# Mutating a minibinder against a Campylobacter nitrate/nitrite sensing domain protein

The surface covered by the binder was a mostly helical face of a nitrate/nitrite sensing domain-containing protein from an unclassified Campylobacter, where aliphatic and aromatic side chains lay among charged ones. The binder was a 64-residue minibinder with three helices.

Target sequence: MKLIDNINIATQTLAYVNFLYAKERAGLERATANAIFVTSMPTQIAAYNKFLSLITEQEAFVKLFKNFANKDDIAFYDNAINDKSFNEVQKMRDILIAKYTQGEYGVPAKTWFDTITQKIDVLKMCKIRL

Starting binder: DNRIVKEVKKAVKNDPKAARYQLKEVEEDIKELKKLLKSGGDKKVIKKALKELRKFEKVLKKAL

Predicted complex (target, then binder):
């Protein structure tokens, strides 16, 4: 009984912590791409690779969250990501990726910052639920 | 760890306003982990996460 309870507590705690790590990486992505969009200049390869690594790290932490989270928490997360800010962030990511060697992204930095902030606020609601 | 510190320094240099937003969010997450610790979350996992977030917080504060 006590060993099983400790495993369940550890699993739930790991789900929560990995979810927080994903959210923290989204904050770093916000700052990184904001700097890129402000300049409208081609992105240097090192900065571009940093931007991509932040996205990949978020995906990895979400996968770990889903490995540890119960089905109800996964379902809550899967519903929360239907918020339009998630798709809008992805569209702006796709633009940056498509144009990083050219610049002239056509993405106002304020639009990027406000949209990914909305996404992060939705993620904060999931954190409270969890 | 070295990657996170390097990324934080670059972010603060390029956009101090965005860095202040990040600092606020890190401080909120530290507070939430302390609450989780008090409500019976796994101490080993939480203490490791707190150590990492406090290191991140220190780097942000020093750079700002």
């Amino acid at each position: 009984m006590k060993l099983i309870d400790n495993i369940n507590i550890a699993t739930q705690t790991l789900a929560y912590v990995n979810f927080l790590y994903a959210k923290e990486r989204a904050g770093l992505e916000r700052a990184t791409a904001n700097a890129i969009f402000v300049t409208s200049m081609p992105t240097q390869i090192a900065a571009y690779n940093k931007f991509l690594s932040l996205i990949t790290e978020q995906e990895a932490f979400v996968k770990l969250f889903k490995n540890f989270a119960n089905k109800d928490d996964i379902a809550f997360y899967d519903n929360a990501i239907n918020d339009k800010s998630f798709n809008e962030v992805q569209k702006m990511r796709d633009i940056l990726i498509a144009k990083y060697t050219q610049g002239e992204y056509g993405v106002p930095a304020k639009t990027w910052f406000d949209t990914i902030t909305q996404k992060i606020d939705v993620l904060k609601m999931c954190k409270i639920r969890l | 760890d070295n990657r996170i510190v390097k990324e934080v320094k670059k972010a603060v240099k390029n956009d101090p306003k965005a860095a202040r937003y990040q600092l606020k969010e890190v401080e909120e997450d530290i507070k939430e982990l302390k609450k989780l610790l008090k409500s019976g979350g796994d101490k080993k996992v939480i203490k490791k996460a707190l150590k990492e977030l406090r290191k991140f917080e220190k780097v942000l504060k020093k750079a700002l």

Nothing here was made or assayed, so all structures and binding effects are predictions. Each design was built from, and compared with, the best one up to that point, which I call the template.

## 1. V45N

The model said V45N weakened the interface. Val45, on the binder's third helix, had rested against the target's Thr13, Leu14 and Val17, and with asparagine there was no reliable pose. A polar amide probably suited this largely greasy patch poorly. The starting binder stayed the template.

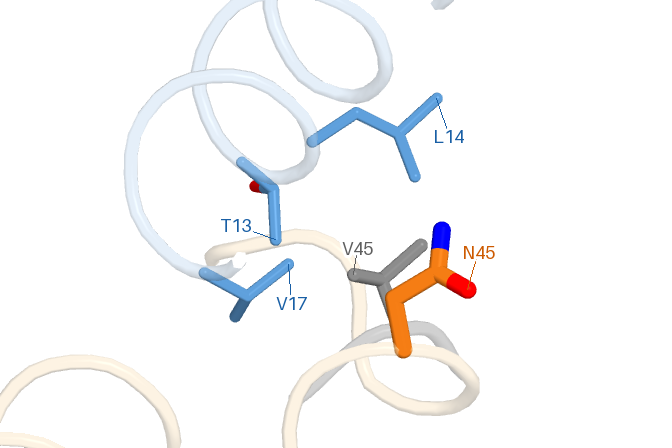
V45N beside the target's Thr13, Leu14 and Val17, with the old side chain in gray, the new one in orange and target residues in blue. In every panel, a dashed line is a polar contact in that particular model; a bond that most other predictions lack is treated as absent in the text.

## 2. E25D

As a result of E25D, predicted affinity rose. Glu25, on the binder's second helix, had formed salt bridges with the target's Arg30 and Lys124. The shorter aspartate held on to Lys124 but not Arg30, while the binder's Lys17 and Asp29 picked up packing against target Phe113 and Leu20, respectively. Perhaps the shorter acid let the helix settle better. E25D went into the template.

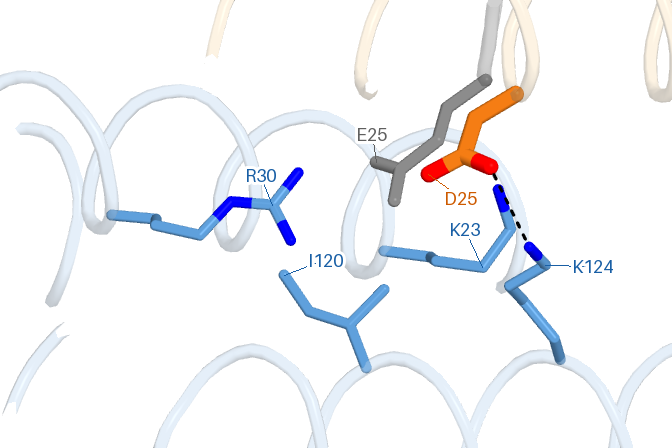
E25D among the target's Lys23, Arg30, Ile120 and Lys124.

## 3. Q22N/L33W

Predicted affinity after Q22N/L33W fell sharply relative to the template. On the binder's second helix, Gln22 had hydrogen-bonded to the backbone of target Glu24 and lain against Gly27, while Leu33 had touched target Tyr16 and Leu20. The double mutant could not be placed with confidence. Asparagine may have been too short or tryptophan too bulky, but neither was tried alone. Both were discarded.

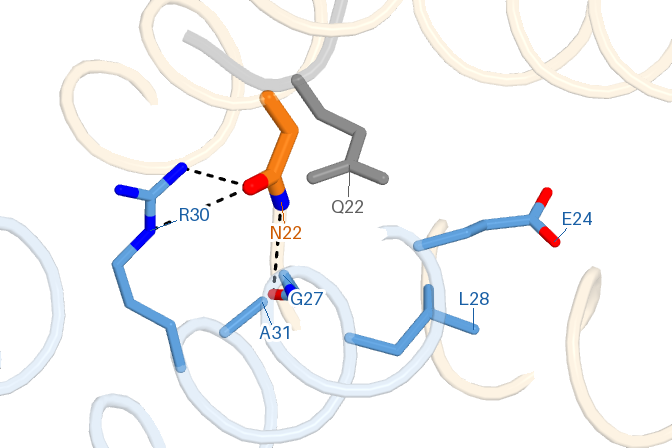
Q22N with target residues Glu24, Gly27, Leu28, Arg30 and Ala31.

## 4. L53F

According to the structural model, L53F greatly increased binding. Leu53, on the binder's third helix, had only grazed the target's Glu24. Phenylalanine reached target Leu20 and Tyr21 and packed against Glu24 too, so the broad ring seemed to fill space that leucine had left open. This design became the template.

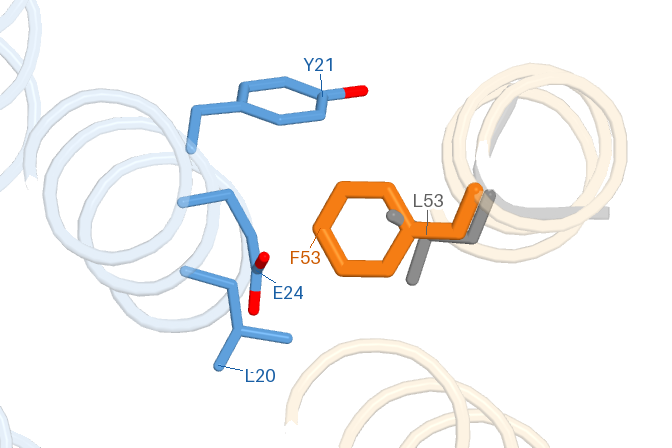
L53F next to the target's Leu20, Tyr21 and Glu24.

## 5. E28Y

The predicted outcome of E28Y was a gain in binding. The binder's Glu28, on the second helix, had made a salt bridge with target Lys124. Tyrosine instead lay against that lysine and hydrogen-bonded to its backbone and to target Lys127. Lysine's long hydrocarbon stem can make a good partner for a ring, which may explain the gain.

The neighboring charges also rearranged: binder Asp25 paired with target Arg30, despite coming near target Asp121, and binder Glu32 replaced Asp29 as the partner of Lys127. E28Y was carried forward.

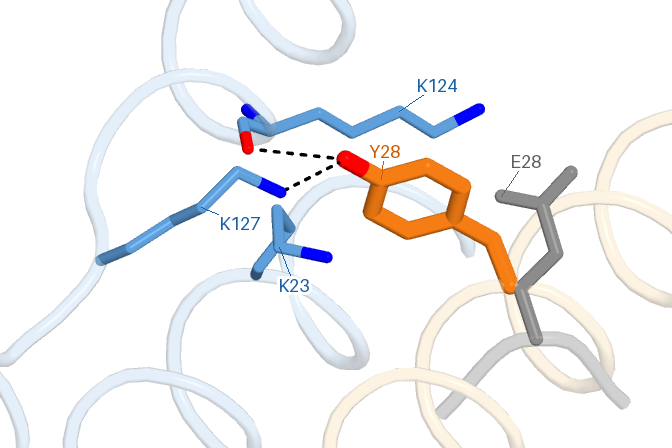
E28Y with the target's Lys23, Lys124 and Lys127.

## 6. A18K/F56L

The model said A18K/F56L badly weakened the interface. Ala18, early in the binder's second helix, had sat against target Ala31 and Phe113, and Phe56, on the third, against target Glu24. No convincing pose remained. Lysine may have crowded the site or been repelled by target Arg30, but losing the ring at 56 could also have mattered. The template was unchanged.

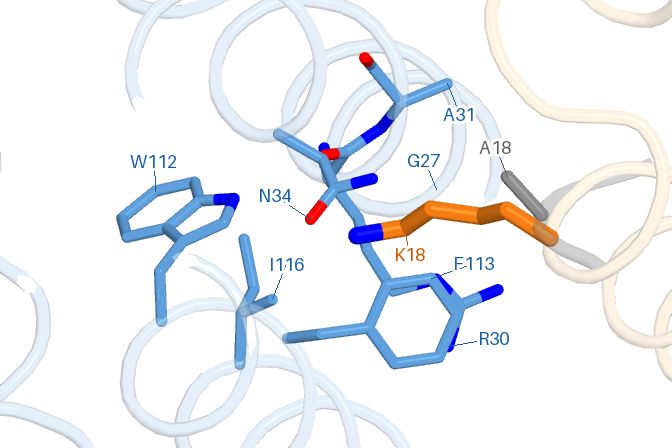
A18K laid onto the template's pose, near target Arg30, Ala31, Asn34 and Phe113.

## 7. S39A

With S39A, predicted affinity was neither gained nor lost. Serine and alanine, at the end of the binder's second helix, each only brushed the target's Leu130. The hydroxyl apparently contributed little at this edge of the interface, and the template kept its serine.

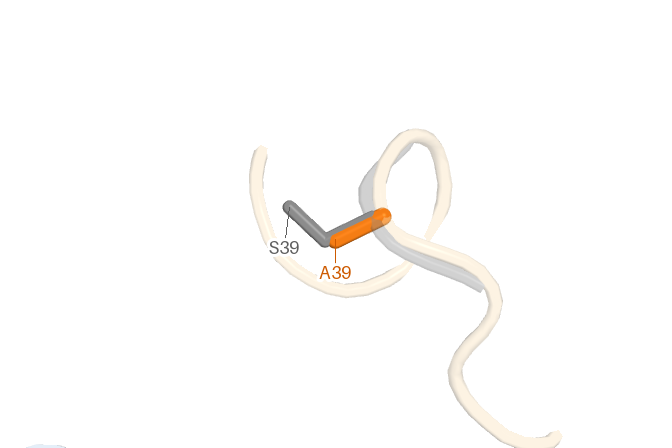
S39A, with no target residue close enough to be drawn.

## 8. E32S

Computed affinity following E32S dropped far below that of the template. Glu32, on the binder's second helix, had both packed against target Lys127 and paired with its charge. The serine design had no dependable pose. Serine lacks glutamate's reach and charge, and is less favorable in a helix, so any of these could have been responsible. Glu32 stayed.

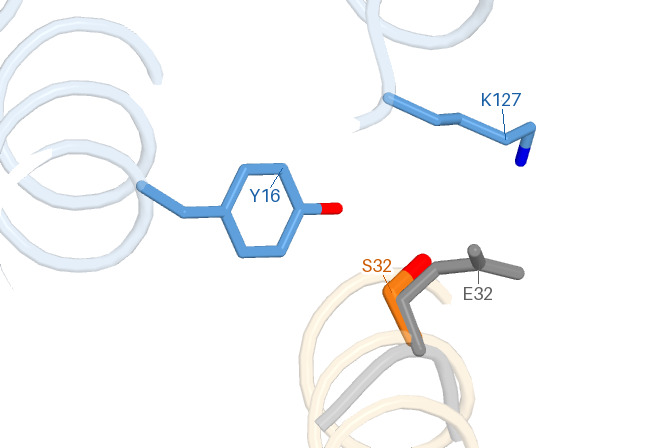
E32S overlaid on the template's pose, with target Tyr16 and Lys127.

## 9. Y28Q/F53L

According to the model, Y28Q/F53L greatly decreased binding. The binder's Gln28 scarcely reached target Lys127 and lacked tyrosine's packing and hydrogen bonds, while Leu53 was back to skimming target Glu24. New contacts, including a salt bridge from binder Asp29 to Lys127, did not compensate. The loss could not be divided between the mutations, though it agreed with the separate gains in designs 4 and 5. Both rings were retained.

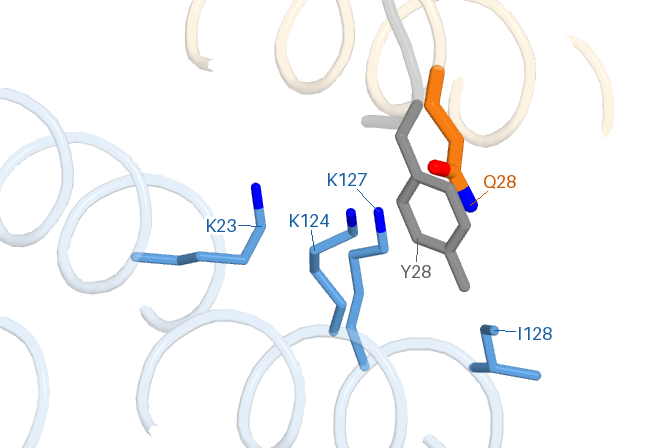
Y28Q near the target's Lys23, Lys124, Lys127 and Ile128.

## 10. Y21A

The outcome of Y21A was a large predicted loss of binding. The binder's own Tyr21, on its second helix, had spread across target Arg30, Phe113 and Thr117. With only a methyl group there, the model found no trustworthy pose, which suggested that the ring was an anchor. The template kept it.

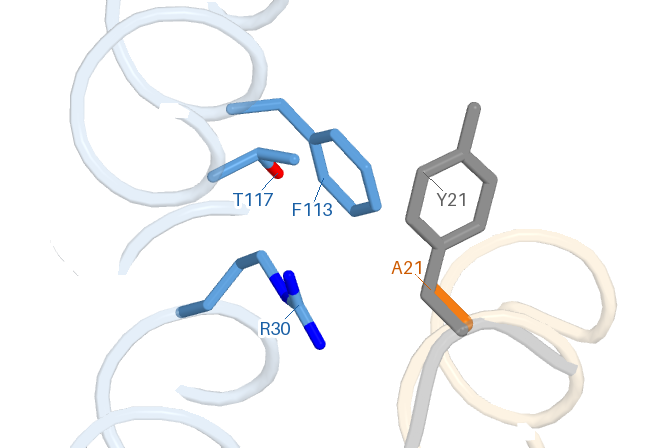
Y21A superimposed on the template's pose, with target Arg30, Phe113 and Thr117.

## 11. A18E/G40A

The model said A18E/G40A weakened the interface severely. The binder's Glu18 gained a salt bridge to target Arg30 and still touched Ala31, but left Phe113. In the loop after the second helix, Ala40 made only glancing contact, as glycine had.

The binder's first helix gained contacts, but Asp15 and Gln22 lost their hydrogen bonds to target Asn34 and the Glu24 backbone. Glutamate may have displaced these neighbors, or the loop may have needed glycine's flexibility. Neither mutation was kept.

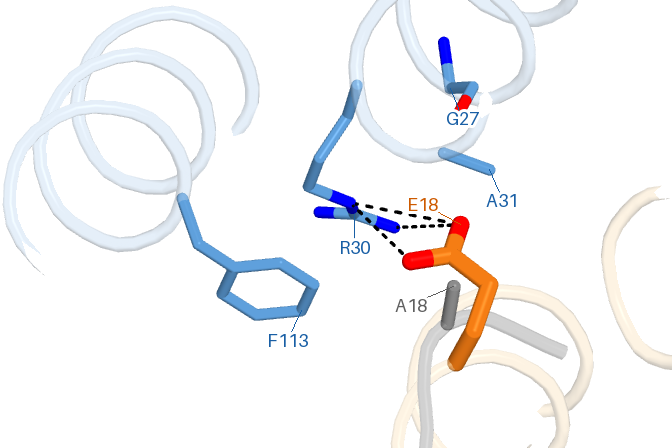
A18E among target Gly27, Arg30, Ala31 and Phe113.

## 12. F53V

As a result of F53V, much of the predicted affinity was lost. Where the binder's phenylalanine had met target Leu20, Tyr21 and Glu24, valine made no consistent contact. Together with the leucine result, this implied that hydrophobicity alone was not enough and that the side chain had to reach the surface. Phe53 remained.

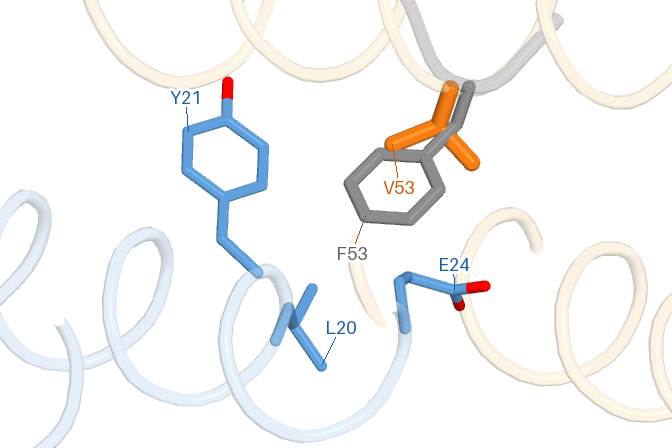
F53V facing the target's Leu20, Tyr21 and Glu24.

## 13. I46T

Relative to the template, modelled affinity after I46T decreased steeply. Ile46, on the binder's third helix, had leaned on target Thr13, and the smaller, more polar threonine lost that contact. The pose shifted, costing binder Asp25 its packing on target Lys124 and Tyr28 its hydrogen bonds. Isoleucine thus seemed to help position the whole binder, and it was retained.

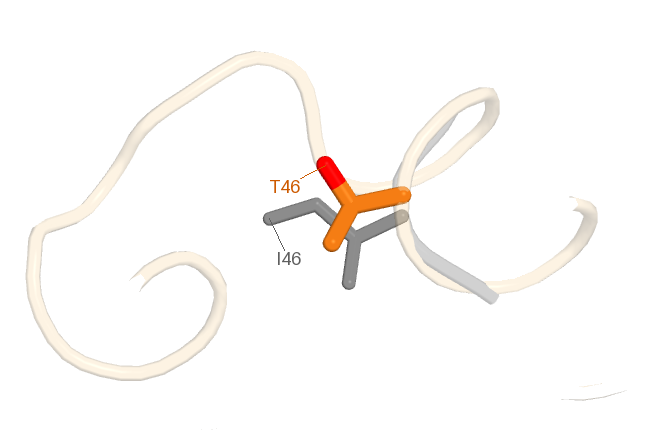
I46T, with the old binder laid onto the new pose and no target residue near enough to draw.

## 14. L36V

In the structural model, L36V strongly decreased binding. Leu36, late in the binder's second helix, had contacted target Tyr16, Ile128 and Leu130. Valine missed Ile128, and binder Tyr28 lost its hydrogen bond to the target's Lys124 backbone, although binder Leu33 and Val45 gained some packing. Valine's shorter reach and weaker helix preference were both plausible causes. The template did not change.

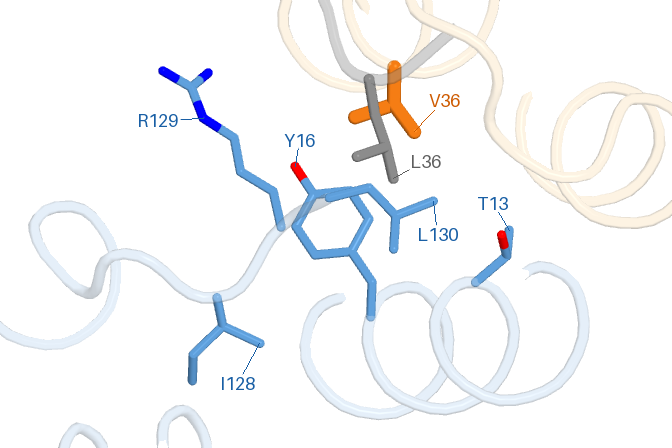
L36V with target Thr13, Tyr16, Ile128, Arg129 and Leu130.

## 15. A18I/F53H

The outcome of A18I/F53H was no real change in predicted binding. The binder's Ile18 kept target Ala31 and Phe113 and added Asn34, while His53 packed only on target Tyr21. Binder Asp15 and Gln22 each gave up a hydrogen bond. The mutations may have offset each other, or both may have been tolerated, with histidine's flat ring standing in for phenylalanine. The template stayed as it was.

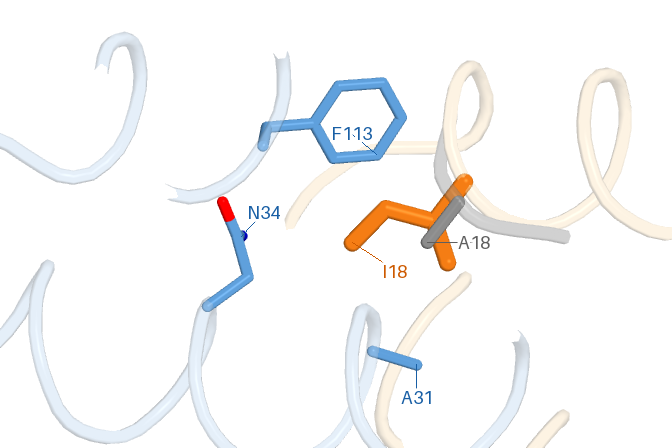
A18I beside the target's Ala31, Asn34 and Phe113.

## 16. D42I/E52I

The model said D42I/E52I strengthened the interface. In the loop before the binder's third helix, Ile42 kept aspartate's packing on target Ala10 and Thr13 and the backbone hydrogen bond to Thr13. On that helix, Ile52 lost glutamate's hydrogen bond to target Tyr21 and hardly touched it.

Elsewhere, binder Ile4 and Val8 gained packing on target Arg25 and Leu28, and binder Glu32 traded target Lys127 for a hydrogen bond to Tyr16. Removing charge beside nonpolar surface may have helped, but the contacts did not clearly explain the gain or single out either mutation. Both entered the template.

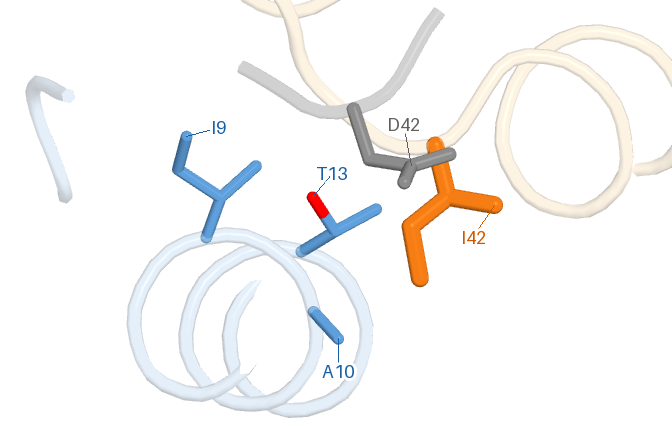
D42I next to the target's Ile9, Ala10 and Thr13.

## 17. Y21E

With Y21E, predicted affinity fell heavily. Glutamate at binder position 21 still touched target Phe113, but lost tyrosine's packing on Arg30 and Thr117 and formed no salt bridge with that arginine. As with alanine, the missing ring surface was the likely problem. The mutation was dropped.

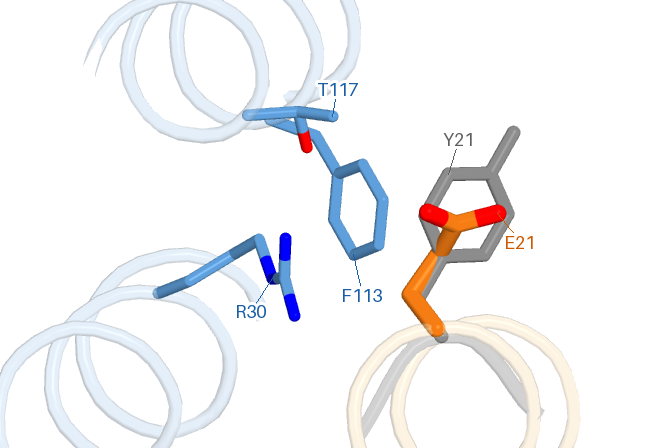
Y21E with the target's Arg30, Phe113 and Thr117.

## What this target wants from a binder

The best was design 16, carrying E25D/E28Y/D42I/E52I/L53F. Its interface was modelled with confidence, and its predicted binding was far better than that of the starting binder.

Final binder: DNRIVKEVKKAVKNDPKAARYQLKDVEYDIKELKKLLKSGGIKKVIKKALKIFRKFEKVLKKAL

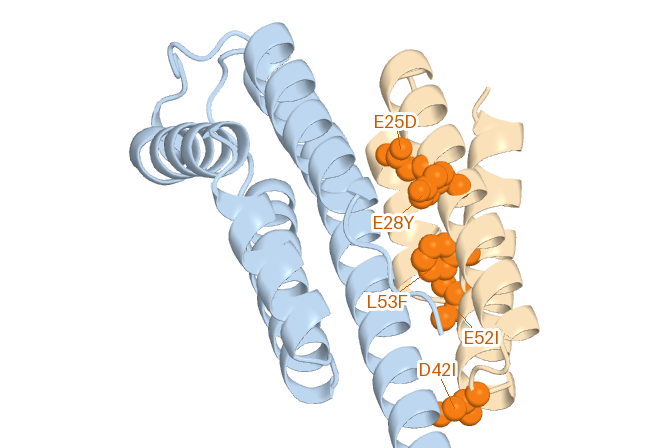
The final complex, with the target in pale blue, the binder in pale orange and side chains that differ from the start as orange spheres.

The predictions favored aromatic rings at three binder positions: Tyr21 over target Arg30, Phe113 and Thr117; Tyr28 along target Lys124; and Phe53 against target Leu20, Tyr21 and Glu24. They also favored nonpolar side chains of adequate size around the target's Thr13 to Val17 stretch, supplied by binder Leu36, Val45 and Ile46. Isoleucines at 42 and 52 were favored as a pair.

Acids suited the target's basic patch in the models. Aspartate was preferred to glutamate at binder position 25, between target Arg30 and Lys124, and glutamate to serine at 32, where it ended up paired with target Arg129 and Tyr16. Position 39 accepted either serine or alanine.

The predictions argued against removing the ring at 21, using leucine or valine at 53, shortening 32 or 36, and making 45 or 46 polar. Charges at 18 were suspect too, though they were only tried alongside other mutations.